Engineer: The target is a C-GCAxxG-C-C family protein from Merdibacter, possibly a single domain of it, and the binder is a 64-residue minibinder.

Target: MNTNTMATLKEKAAEYYMDGYNCAECILHAANEQWQLGLSEADMRLVSGFGAGMQCGDICGALAASVCVISRKIVRTKAHDCPALQPLVQQMISAFEQAAQARTCARIRPRAFNETTRCLTTVETAADILEQLMHAQEEMDALM

Starting binder: KKKLGEMSPEEQKKLYQKVYSAVIAGAIKAARSGNLSSEERREIIRRELREFLRRNGLEDLLFN

The two are predicted to dock like this:
Amino acid sequence: MNTNTMATLKEKAAEYYMDGYNCAECILHAANEQWQLGLSEADMRLVSGFGAGMQCGDICGALAASVCVISRKIVRTKAHDCPALQPLVQQMISAFEQAAQARTCARIRPRAFNETTRCLTTVETAADILEQLMHAQEEMDALM
Amino acid sequence: KKKLGEMSPEEQKKLYQKVYSAVIAGAIKAARSGNLSSEERREIIRRELREFLRRNGLEDLLFN
Repeated sequence: MNTNTMATLKEKAAEYYMDGYNCAECILHAANEQWQLGLSEADMRLVSGFGAGMQCGDICGALAASVCVISRKIVRTKAHDCPALQPLVQQMISAFEQAAQARTCARIRPRAFNETTRCLTTVETAADILEQLMHAQEEMDALM
Repeated sequence: KKKLGEMSPEEQKKLYQKVYSAVIAGAIKAARSGNLSSEERREIIRRELREFLRRNGLEDLLFN
């Protein structure tokens, strides 16, 4: 039995991904569990279409879902009233692109895909960066 | 002394930009070497943030 206090977001997302959720869904499910985001099953289905780069090889679904998690955690009313939103999202995208060497499914997949684990390493990369950014965000919140 | 909450939104945005860029790069590099728990990764972030604030003359934020 895995304890949530010791499991990383990467480990949780990997479990959901290998249980059949797509790259976007696994990120959101793992984050919902990790941070008690209060998302219903219906809420989480909003990201299903981000899989496979929005079904057309565009922006990585794991990256897109990570942006959803950032928004859910820090935006209390609207985006323009949240000074941290743009910096966090920009850093998420920048760090992900450095690690994955691209930001789109079409460019990532030739390197990262294998038939057994599909895009697991890409999911793990997104989850790891997301968790560290959310830790940094929580520490900055404590300074307010 | 200036608390983070007393900064204008534009000042906060600029500080967040610098903080998240510097801290996350260091944390990723430090975490590559081992199997770290979520709490251990959080401690690395906390340490990196404090060092960043000290290095940039912003350590007063840690005491408010």

Where does it sit?

Analyst: The binder's first helix lies across target P83 to Q91 and reaches M140, while its second follows target D128 to M140. All structures and binding effects here are computed, not measured.

Engineer: The first trial makes Y to H at position 16, Q to Y at 17, S to A at 21 and L to V at 61.

Analyst: This is expected to reduce affinity greatly. Binder Y16 originally rests against target P83, A84, P87 and M140, and Q17 against P87. The variant has no reliable pose, so the cause is unclear.

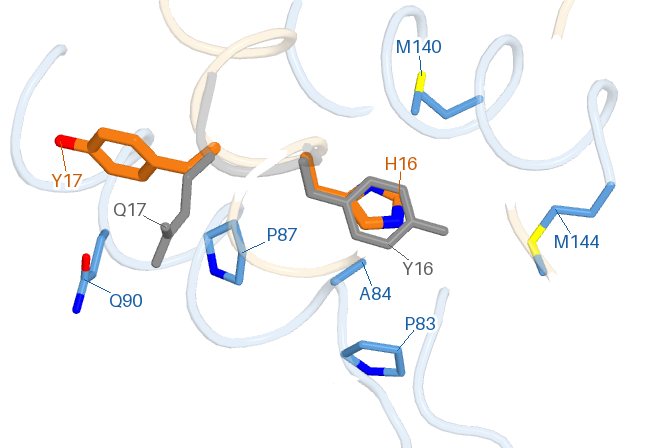
Y to H at 16 and Q to Y at 17 near target P83, P87 and M140, with old side chains gray, new ones orange and target residues blue. Here and below, any dashes link polar atoms that lie close in one sampled model; the text goes by what most predictions agree on, which may be fewer bonds.

Engineer: What about R to M at position 42?

Analyst: That is expected to reduce affinity. On the second helix, arginine forms salt bridges with target E138 and E139. Methionine keeps only the H135 contact, suggesting that the charge matters.

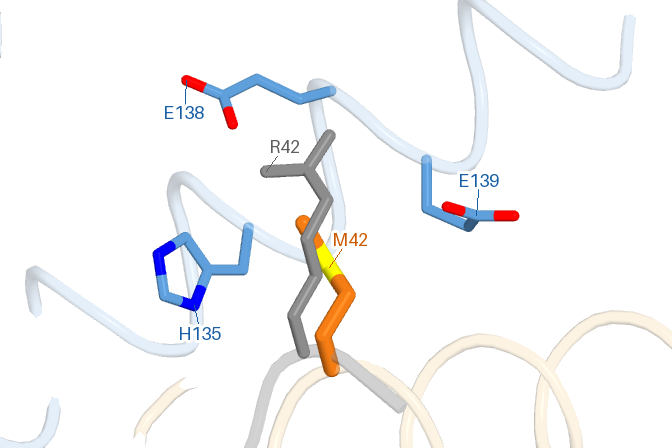
R to M at 42 beside target H135, E138 and E139.

Engineer: And K to W at position 13, I to A at 28, R to H at 42 and L to Y at 62?

Analyst: The set is expected to reduce affinity, and its placement is uncertain. It removes binder K13, which hydrogen-bonds to target Q86, and R42, whose charge mostly neutral histidine probably cannot replace.

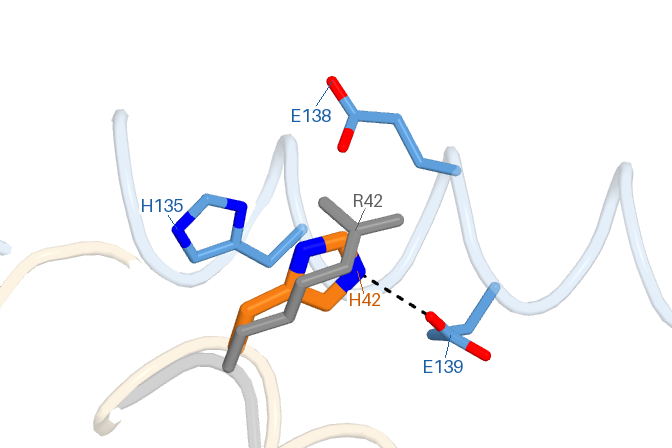
R to H at 42 beside target H135, E138 and E139.

Engineer: Next come Q to M at position 12, S to K at 38, I to Y at 45 and L to F at 61.

Analyst: A large reduction in affinity is expected, with no dependable pose. Binder S38 hydrogen-bonds to target E131, and I45 sits against H135 and A136. Bulkier replacements may not fit there.

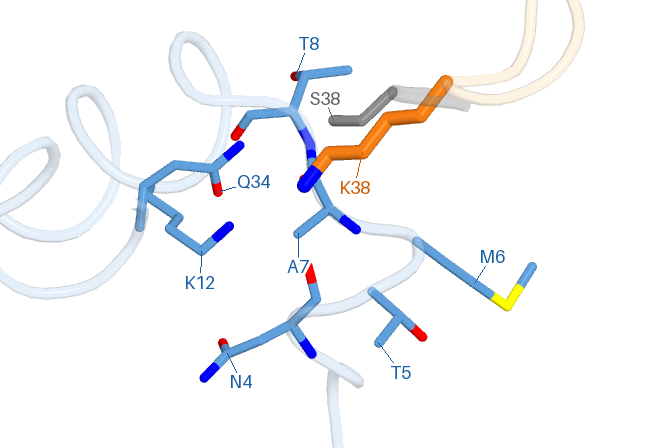
S to K at 38, overlaid on the earlier pose, near target M6, T8 and Q34.

Engineer: How about L to I at position 15, L to I at 36, R to E at 42 and I to K at 45?

Analyst: These are expected to reduce affinity sharply. The pose is unresolved, but binder E42 could repel target E138 and E139, and K45 puts charge where a hydrophobic side chain meets A136.

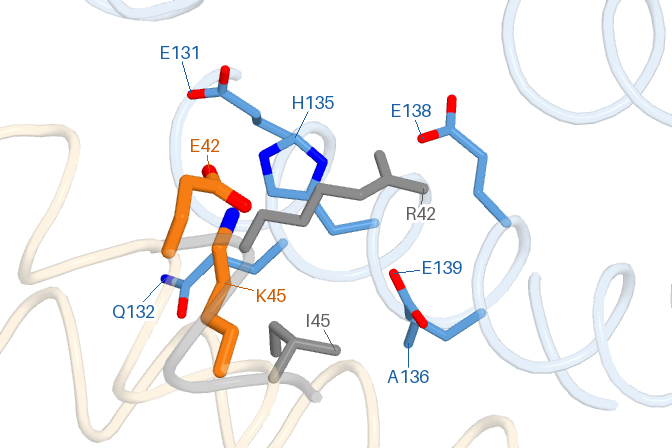
I to K at 45 and R to E at 42, overlaid on the earlier pose, near target A136, E138 and E139.

Engineer: Then V to S at position 19, with R to E at both 42 and 46?

Analyst: Expected affinity falls steeply, and no trustworthy pose emerges. Both arginines pair with target E139, so reversing their charge plausibly brings repulsion. Serine also offers target M140 less hydrophobic surface than valine.

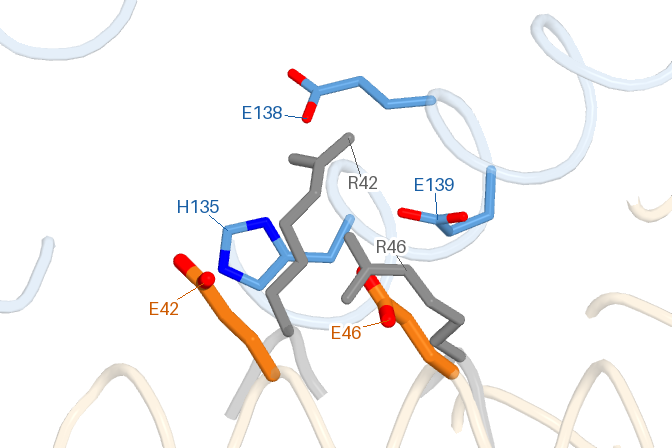
R to E at 42 and 46, overlaid on the earlier pose, near target E138 and E139.

Engineer: What of L to Y at position 4, P to F at 9 and R to Q at 41?

Analyst: Together they are expected to enhance affinity, and they enter the baseline. Binder F9 covers target H80 to P83, where proline only grazes P83. Q41 gives up a salt bridge to target D128 but escapes nearby K10's like charge and hydrogen-bonds to Q132. Y4 keeps target M144 and loses L143. Their separate contributions are unknown.

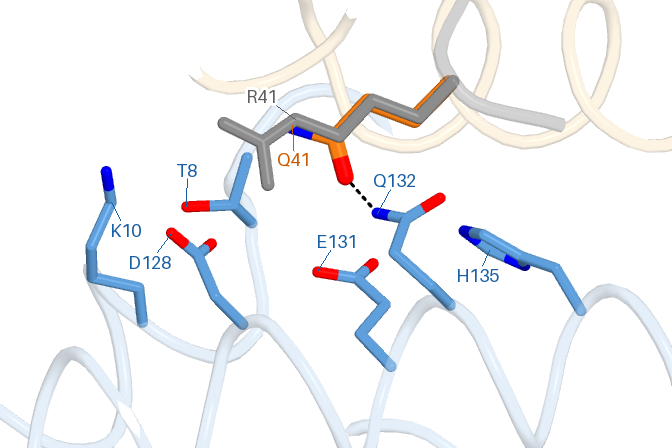
R to Q at 41 near target K10, D128 and Q132.

Engineer: Now L to V at position 15.

Analyst: It is expected to reduce affinity. Neither side chain steadily touches the target here, so the effect looks indirect. Valine suits helices less well, and binder Q41 and R42 lose their links to target Q132 and E139, respectively.

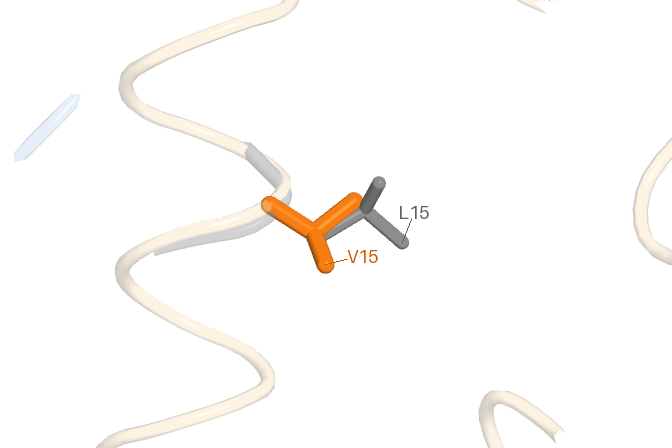
L to V at 15, with no target residue close enough to draw.

Engineer: And Y to H at position 16, Y to T at 20, I to L at 28 and V in place of I at 45?

Analyst: This combination is expected to enhance affinity and becomes the baseline. Binder H16 covers less than tyrosine but hydrogen-bonds to target Q137. T20 keeps target L88, trading A136, Q137 and M140 for Q91 and L133. L28 settles against target D128, I129 and Q132, while V45 retains H135 and A136. Smaller side chains may let the helices seat better.

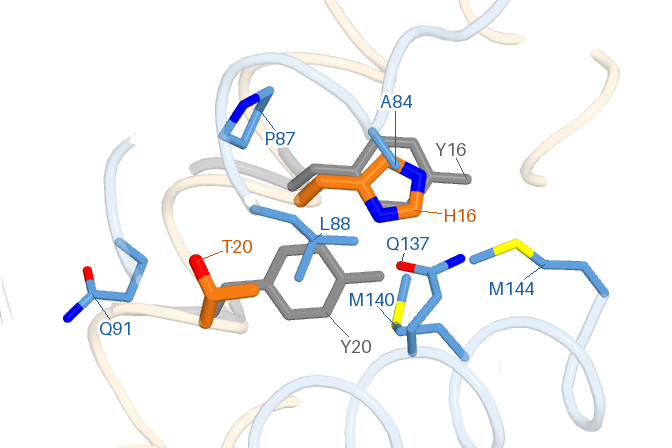
Y to H at 16 and Y to T at 20 near target P87, L88, Q91 and Q137.

Engineer: What about F to W at position 9, L to F at 15 and R to S at 42?

Analyst: A reduction in affinity is expected. Binder S42 loses the salt bridges, as methionine does. W9 hydrogen-bonds to target H80's backbone but packs only against P83, and F15 keeps target M140.

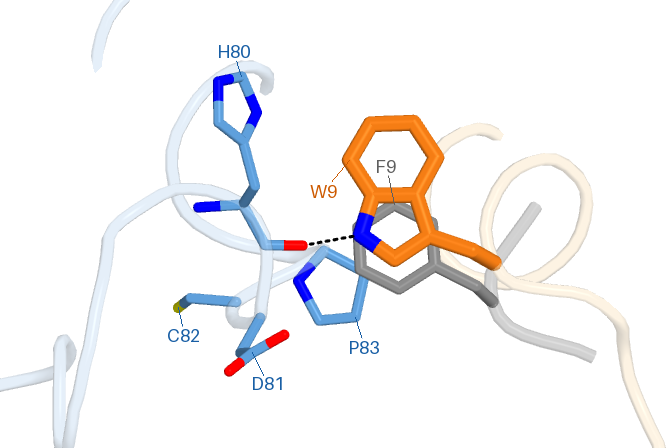
F to W at 9 beside target H80 to P83.

Engineer: Next, Q to R at position 41, R to N at 46 and L to Q at 61.

Analyst: They are expected to reduce affinity greatly. Binder R41 regains target D128 but faces K10 again, and N46 exchanges the E139 salt bridge for a hydrogen bond to H135. Position 61 still only brushes target L143, while binder L28 loses its packing.

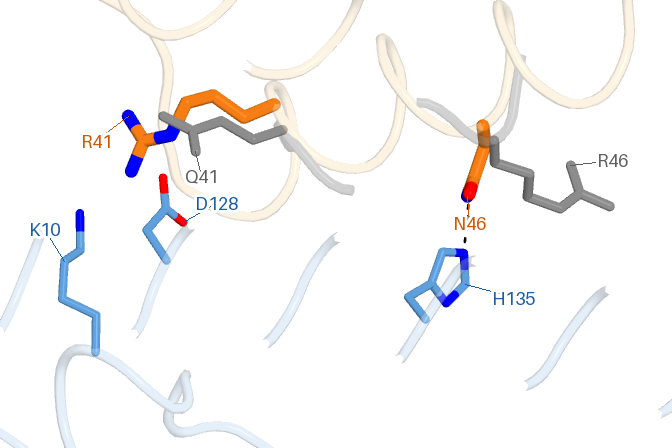
Q to R at 41 and R to N at 46 near target K10, D128 and H135, with the old binder overlaid on the new pose.

Engineer: And I to K at position 24?

Analyst: This mutation is expected to reduce affinity severely. Lysine gains hydrogen bonds to target S94 and Q98 but abandons L133, and binder L28 loses contacts too. The polar gains apparently cannot replace hydrophobic packing.

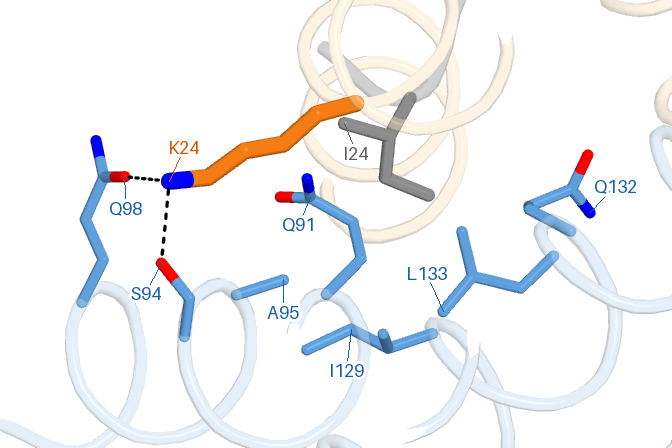
I to K at 24 near target S94, Q98 and L133.

Engineer: Q to Y at position 17, by itself?

Analyst: Affinity is expected to stay about the same, so the baseline stands. Both side chains lean on target P87, and the ring finds no new partner.

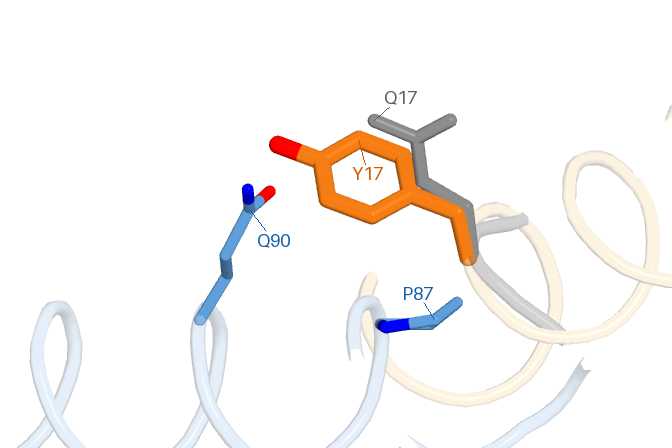
Q to Y at 17 beside target P87 and Q90.

Engineer: What does R to K at position 42 do?

Analyst: Little change in affinity is expected, and arginine stays. Lysine loses target E139 but keeps H135 and the E138 salt bridge, so retaining positive charge seems sufficient.

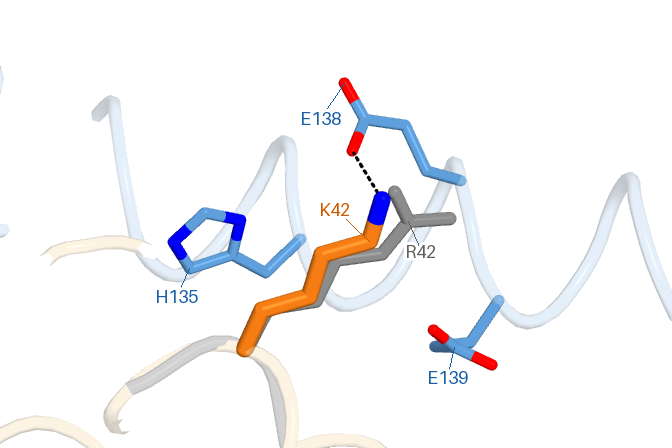
R to K at 42 beside target H135, E138 and E139.

Engineer: And S to M at position 38?

Analyst: That is expected to reduce affinity. In the baseline, serine hydrogen-bonds to target Q34 and E131, and through its backbone to M6 and H135. Methionine replaces this network with packing against E131, Q132 and H135, and the pose shifts, probably to accommodate its bulk.

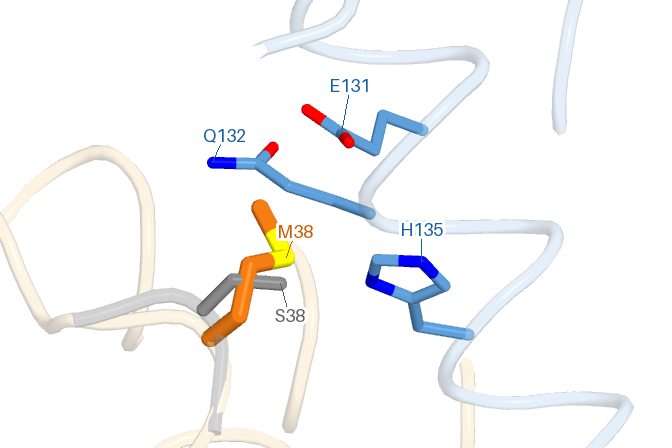
S to M at 38 near target E131, Q132 and H135, with the old binder overlaid on the new pose.

Engineer: How about F to L at position 9, A to R at 27, S to K at 37 and R to K at 42?

Analyst: Expected affinity drops sharply, without a credible pose. Since K42 alone is tolerated, suspicion falls on losing the F9 ring or on long side chains crowding target Q132 and M6, which binder A27 and S37 touch, respectively.

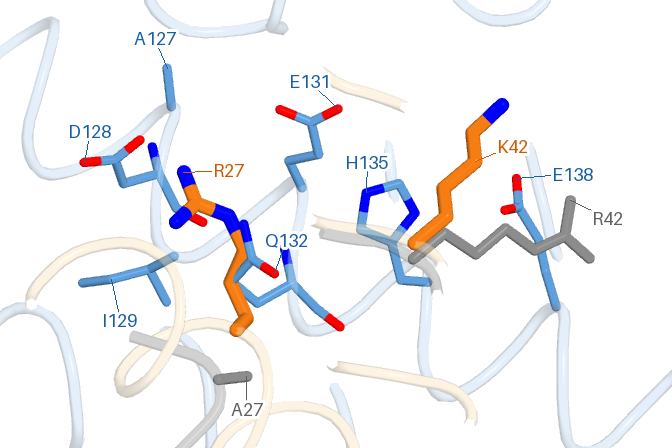
R to K at 42 and A to R at 27, overlaid on the earlier pose, near target Q132 and E138.

Engineer: F to Y at position 9?

Analyst: It is expected to leave affinity essentially unchanged, and phenylalanine remains. Tyrosine keeps only target P83, suggesting that the contacts with H80 to C82 are dispensable.

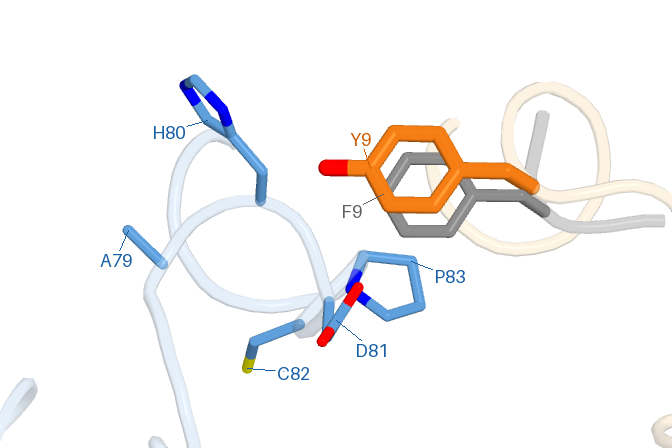
F to Y at 9 beside target H80 to P83.

Engineer: And L to F at position 62?

Analyst: This is expected to enhance affinity, and it is kept. On the third helix, leucine reaches only target L143, whereas phenylalanine spans M140, L143 and M144, probably burying more hydrophobic surface. Binder R50 and F63 also meet L143.

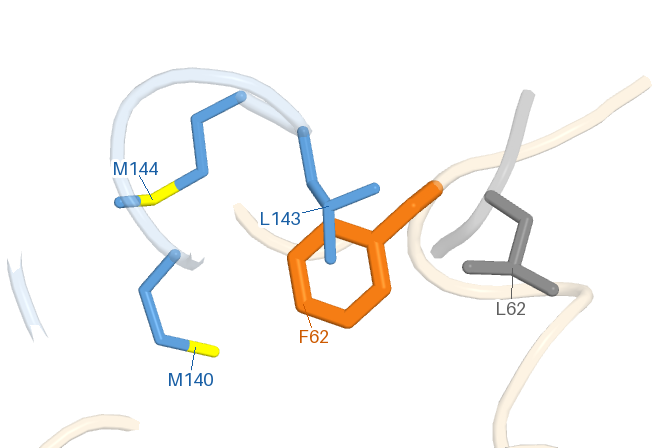
L to F at 62 against target M140, L143 and M144, with the old binder overlaid on the new pose.

Engineer: Which design is best overall?

Analyst: That last one, which carries Y4, F9, H16, T20, L28, Q41, V45 and F62. Its interface is confidently modelled, and its expected affinity far exceeds the starting binder's.

Final binder: KKKYGEMSFEEQKKLHQKVTSAVIAGALKAARSGNLSSEEQREIVRRELREFLRRNGLEDLFFN

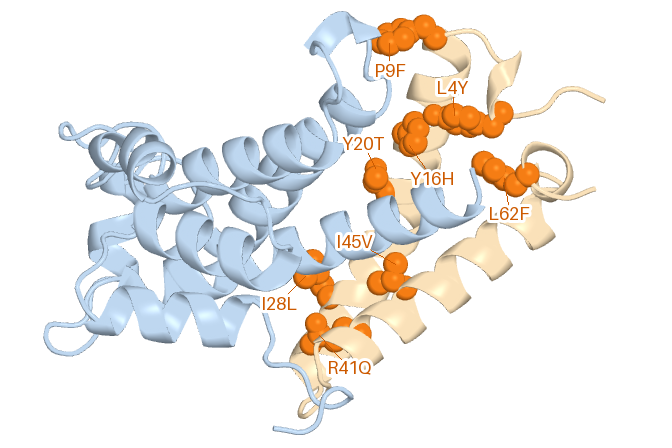
The final complex, with the target pale blue, the binder pale orange and mutated side chains as orange spheres.

Engineer: So what does this target want?

Analyst: The predictions favor hydrophobic packing from binder I24 against target L133 and from F62 against M140, L143 and M144. They favor arginine or lysine at 42, facing target E138, and a small, hydrogen-bonding serine at 38. Leucine suits 15, apparently indirectly. With support only from combined mutations, they also favor an aromatic ring at 9 against target P83, compact residues at 16, 20 and 45, leucine at 28, neutral glutamine at 41 and arginine at 46. They argue against lysine at 24, bulk at 38, neutral residues at 42 and, less directly, acidic residues facing target E138 and E139.